Edits to a minibinder against a Gordonibacter helix-turn-helix regulator

The target is a helix-turn-helix transcriptional regulator from Gordonibacter sp., or possibly one domain of it.

Target sequence: MLTIAAVFALNESTFAQRRIFADLDLSMPEQSMFASIDAGCTTLGQQRGLTTREVEVLQLLCKGRSTSYIAESLFISENTVRSHAKHIYAKLDVHSKQKILDLIAAH

Starting binder: MSAEFSREEFRLLLLLVLAANDYFEGPRSRENMEALREVLLAIFRKMPRERAARYIRELVQYMADNYGSEAGKELLDAIAEVFAEYEREAAQ

Every structure and every effect on binding described here comes from computation, not measurement.

1. Y55F with L59K is predicted to bind far more loosely than the incumbent, the starting design, which stays. The binder's Tyr55 and Leu59, in helix 3, both rest against the target's Met33, and the mutant has no reliable placement. One edit removes a hydroxyl and the other puts charge beside a nonpolar side chain; their effects cannot be separated here.

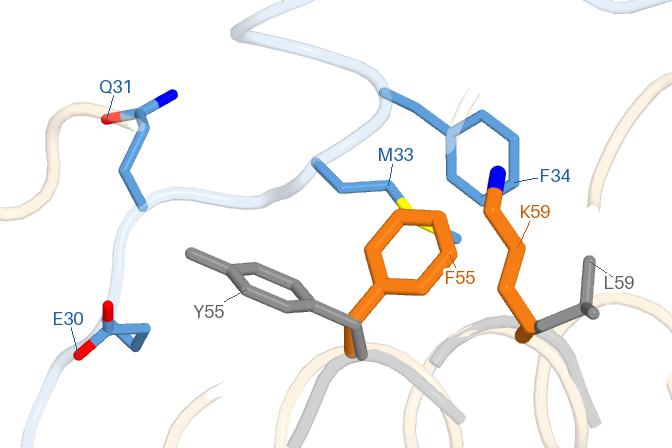
Y55F and L59K on the earlier pose near target Glu30, Gln31, Met33 and Phe34, with old side chains gray, new ones orange and target residues blue. The close-ups each come from a single predicted structure, whose polar contacts are dashed; the description keeps to bonds found in a majority of the models.

2. Should F44M and I79P be made together, predicted recognition of the target deteriorates sharply, so neither is kept. The binder's Phe44 in helix 2 and Ile79 in helix 4 both lie against the target's Ile20, whereas the mutant finds no dependable pose. Proline may disrupt helix 4, though losing the aromatic ring could also matter.

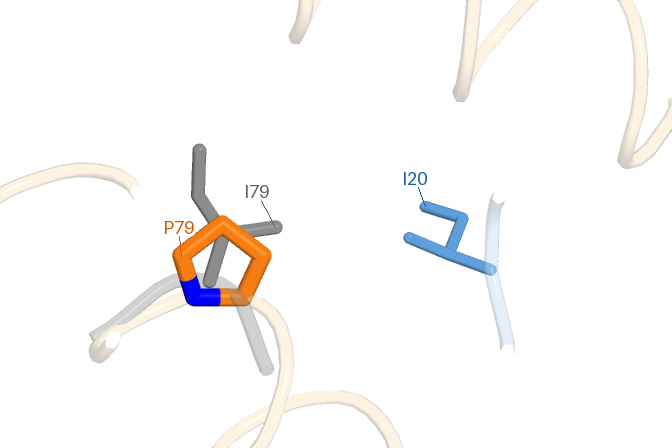
I79P on the earlier pose, beside target Ile20.

3. If R51K is tested, it is expected to come out ahead of the incumbent, and it takes over that role. Neither arginine nor lysine at this helix 3 position touches the target consistently, and the charge is conserved. The contacts do not explain the gain.

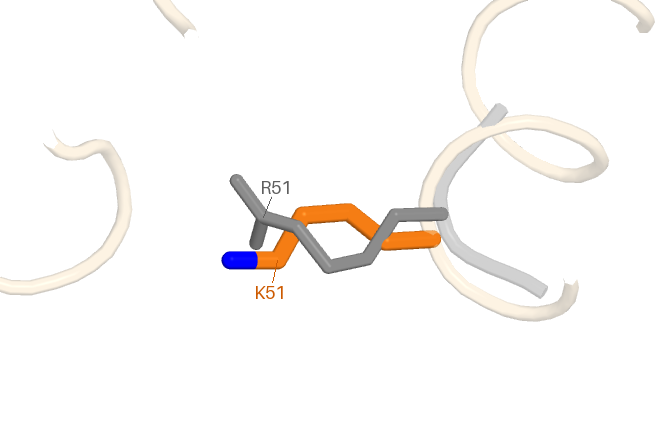
R51K, with no target residue close enough to draw.

4. A3G with A84L renders the binder stickier in the prediction, and both edits are carried forward. The binder's loop position 3 makes no lasting contact either way, but Leu84 in helix 4 reaches the target's Ala16, which alanine did not. Binder Val17 also gains target Ile37, and binder Asn21 and Glu25 settle against target Arg65, while some contacts around target Ile20 lapse. The added nonpolar contact plausibly helps, but neither edit is tried alone.

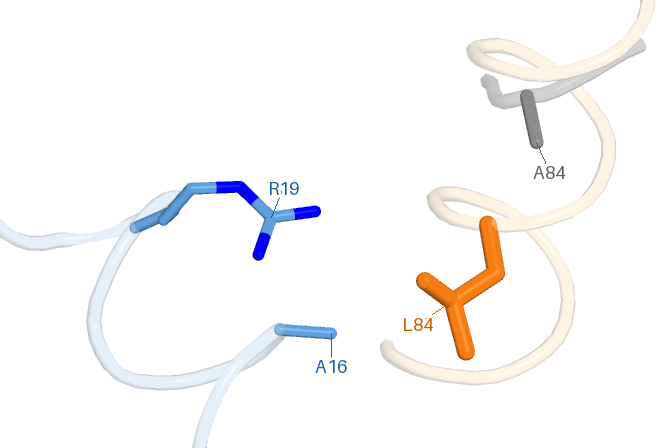
A84L beside target Ala16 and Arg19.

5. Put simply, L14I is expected to make the binder stick less tightly, and the incumbent stays. The binder's Leu14, in helix 1, nestles among the target's Ile37, Leu101, Ile104 and Ala105; isoleucine keeps only the first two. The isomers are similarly hydrophobic, so the patch appears to discriminate by shape, with isoleucine branching closer to the backbone.

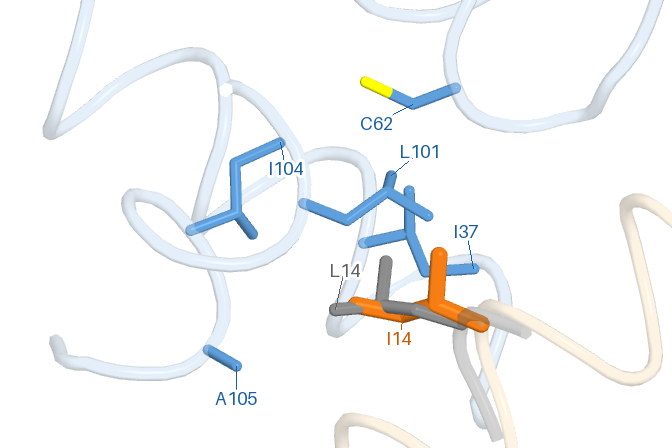
L14I among target Ile37, Cys62, Leu101, Ile104 and Ala105.

6. E25F is computed to be much looser than the incumbent and is discarded. The binder's Glu25, in helix 1, forms a salt bridge with the target's Arg65 and hydrogen bonds with the side chain and backbone of target Ser66. Phenylalanine can supply neither interaction and holds no contact there. The site seems to call for a negatively charged hydrogen-bond acceptor.

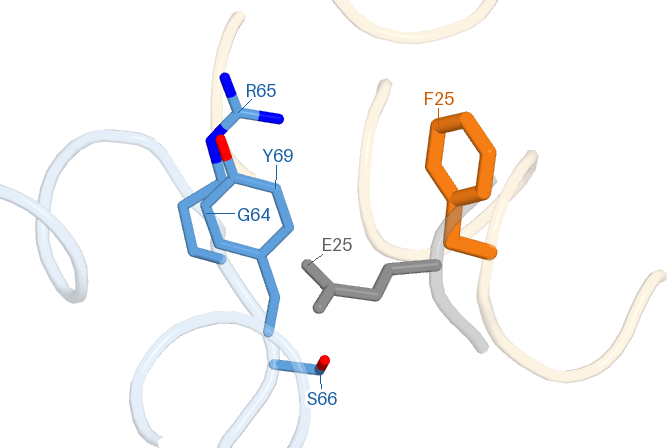
E25F near target Gly64, Arg65, Ser66 and Tyr69.

7. Should M1R be made, recognition is predicted to continue essentially unaltered, and the incumbent stays. Methionine at the binder's N-terminus has no regular partner, and arginine only grazes the target's His107. A few contacts come and go elsewhere, but this position appears to contribute little.

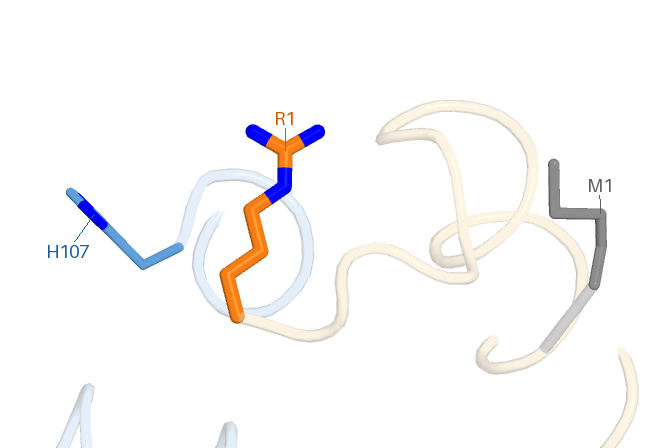
M1R near target His107, with the old binder laid onto the new pose.

8. If M1R and F10Q are tested together, the mutant is expected to fall far behind the incumbent, so both are dropped. The binder's Arg1 makes no persistent contact. Its Phe10, in helix 1, covers the target's Ser36, Ile37, Ile104 and Ala105, whereas glutamine loses Ile37 and only brushes the rest. Because M1R alone is neutral, the loss points to F10Q, whose polar amide probably substitutes poorly for a broad nonpolar ring.

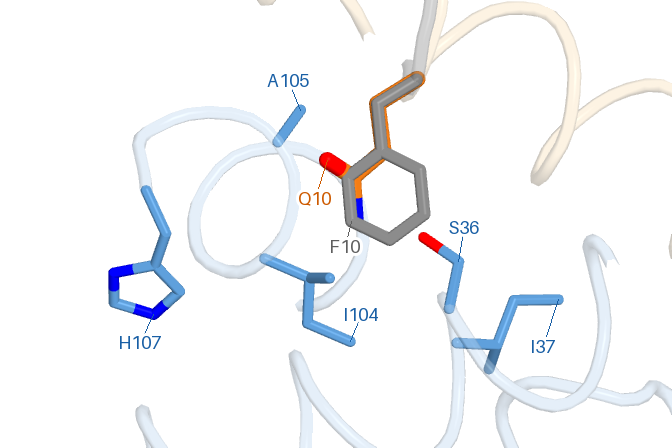
F10Q among target Ser36, Ile37, Ile104, Ala105 and His107.

9. L14F makes the modelled binder far less sticky, and leucine is retained. Phenylalanine keeps the target's Ile37, Leu101 and Ile104 and adds Cys62, but loses Ala105, as do the binder's Arg7 and Arg11. The larger ring may push helix 1 away from that residue. Together with L14I, this suggests that position 14 needs a particular fit as well as hydrophobicity.

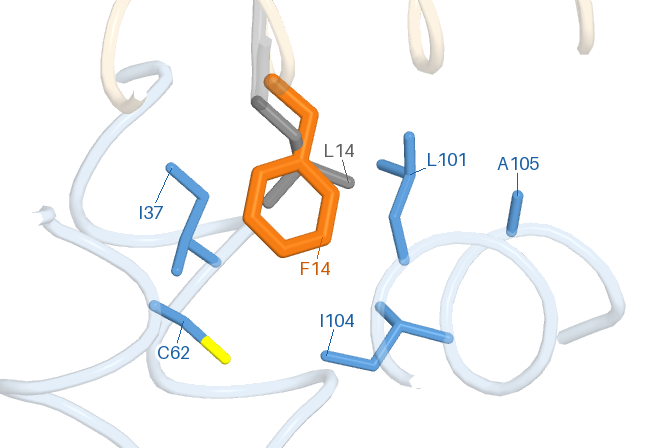
L14F among target Ile37, Cys62, Leu101, Ile104 and Ala105.

10. In short, I79K is predicted to loosen the binder's grip greatly, and it is not kept. The binder's Ile79 now only skims the target's Ile20, and lysine makes no sustained contact. Yet the pose shifts, and helix 1 loses contacts with target Ile37 and Ala105. So light a contact hardly explains this; isoleucine may instead support the binder's own fold, which would also fit the earlier proline mutant.

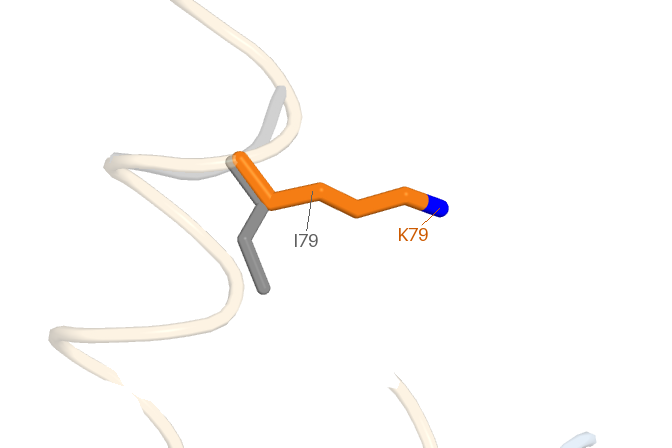
I79K, with the old binder laid onto the new pose and no target residue close enough to draw.

11. E87R is predicted to be looser than the incumbent, which remains. The binder's Glu87, in helix 4, makes a salt bridge with the target's Arg19. Arginine puts a positive charge close to that same residue, so the likely cost is an attraction turned into a repulsion.

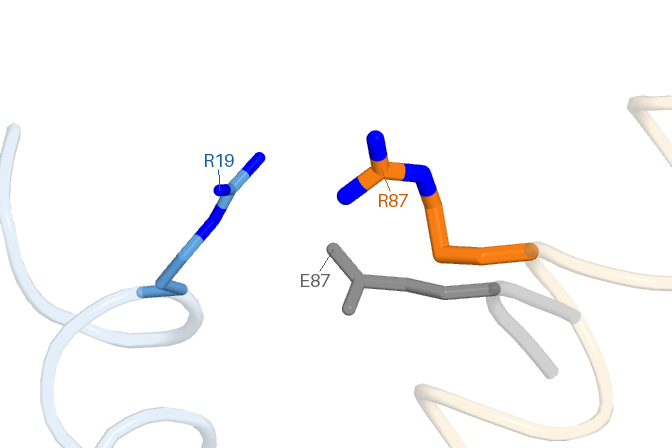
E87R beside target Arg19.

12. Should L59N be made, modelled recognition deteriorates severely, so leucine stays. The binder's Leu59 lies against the target's Met33; with asparagine, no trustworthy complex emerges. This single edit echoes the first mutant, which placed lysine here. Both suggest that position 59 needs a nonpolar side chain, whether to cover Met33 or to steady the binder's helices.

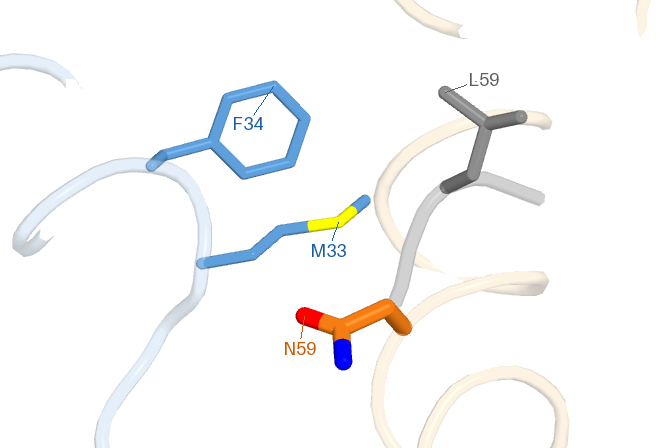
L59N on the earlier pose, near target Met33 and Phe34.

13. If R7L is tested, it is expected to finish well behind the incumbent, and it is set aside. The binder's Arg7, in helix 1, lies against the target's Ala105 and Ala106, while leucine merely grazes target His107. The pose moves, and the salt bridge between binder Arg11 and target Asp102 is lost. Arginine's long side chain may help position helix 1 against the target's C-terminal end.

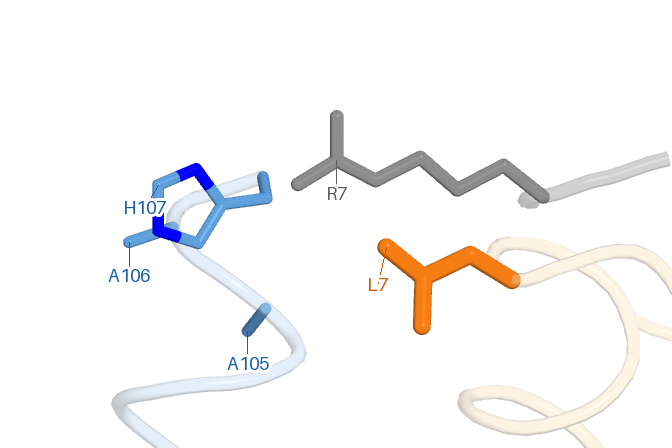
R7L near target Ala105, Ala106 and His107.

14. R57F with L76Y leaves the binder less sticky by prediction, and neither edit is adopted. In binder helix 3, position 57 trades the target's Leu24 for Ile4 and Phe8. In helix 4, position 76 trades target Phe21 for Phe8 and Gln17. The two rings find new partners that apparently fail to repay the old, though neither edit can be singled out.

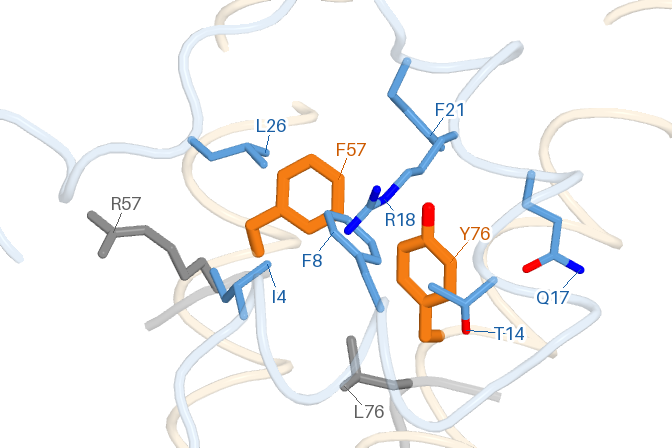
R57F and L76Y among target Ile4, Phe8, Gln17, Phe21 and Leu26.

15. Put simply, V17K with L76F is expected to make the binder stick far less tightly, and the incumbent stays. The binder's Val17, in helix 1, sits among the target's Met33, Phe34, Ile37 and Lys63, while binder Leu76 meets target Phe21. The mutant cannot be placed with any certainty. Lysine would bring charge into a largely nonpolar site beside another lysine, but both mutants with a ring at position 76 fare poorly, so the blame may be shared.

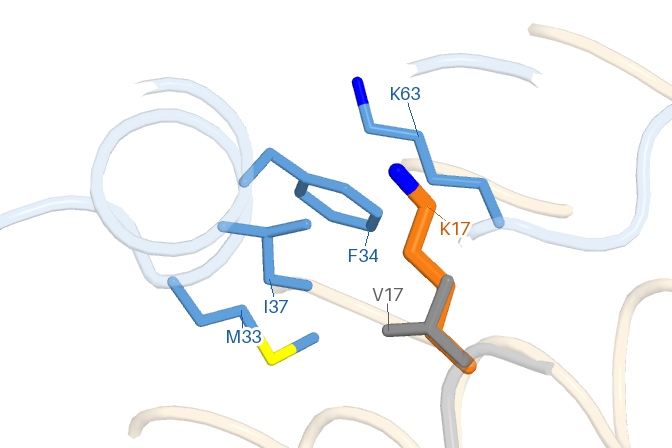
V17K on the earlier pose, among target Met33, Phe34, Ile37 and Lys63.

16. L18N is computed to be tighter than the incumbent and replaces it. The binder's Leu18, in helix 1, simply leans on the target's Lys97. Asparagine hydrogen-bonds to that lysine and to the backbone of target Cys62 and Gly64, although binder Leu15 loses target Leu101. A small amide that both donates and accepts hydrogen bonds seems better matched to these polar groups than leucine.

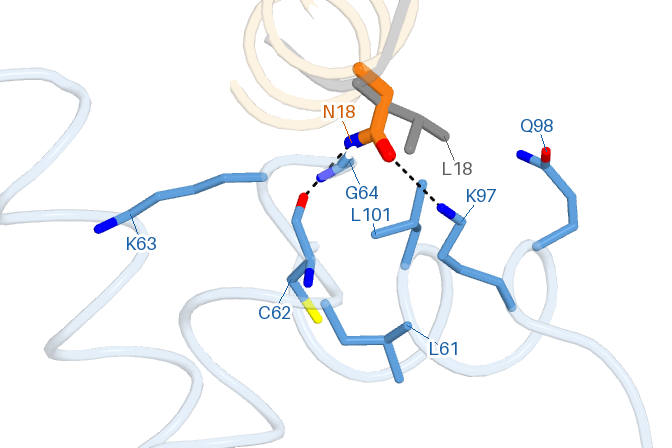
L18N among target Cys62, Lys63, Gly64, Lys97 and Leu101.

The best design carries A3G, L18N, R51K and A84L. Its modelled interface is confidently placed, and it is predicted to bind far better than the starting design.

Final binder: MSGEFSREEFRLLLLLVNAANDYFEGPRSRENMEALREVLLAIFRKMPREKAARYIRELVQYMADNYGSEAGKELLDAIAEVFLEYEREAAQ

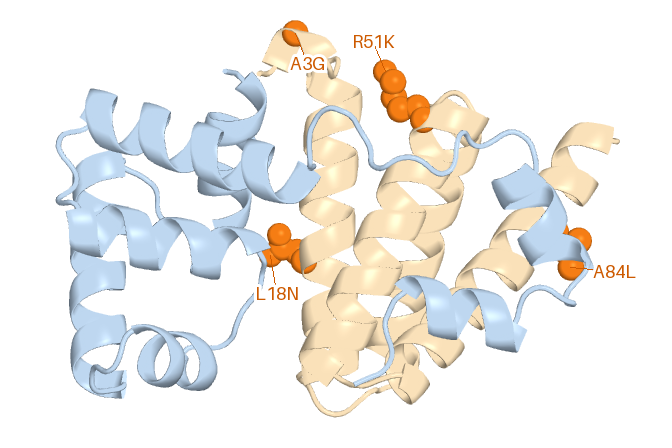
The whole final complex, with the target pale blue, the binder pale orange and side chains that differ from the start as orange spheres.

The predictions favor a closely fitted nonpolar center: the binder's Phe10 and Leu14 against the target's Ile37, Ile104 and Ala105, and binder Leu59 against target Met33. Binder Val17 beside target Met33 and Phe34, Leu76 on target Phe21 and Leu84 on target Ala16 also belong to the best design, though these positions were edited only in pairs.

Around that center, the predictions favor polar groups with specific partners: binder Asn18 for the target's Lys97 and the backbone of Cys62 and Gly64, binder Glu25 for target Arg65 and Ser66, and binder Glu87 for target Arg19. They also favor keeping the binder's long Arg7 and nonpolar Ile79. They argue against polar side chains at binder positions 10 and 59, isoleucine or phenylalanine at 14, lysine at 79, and giving up the negative charges that face the target's arginines.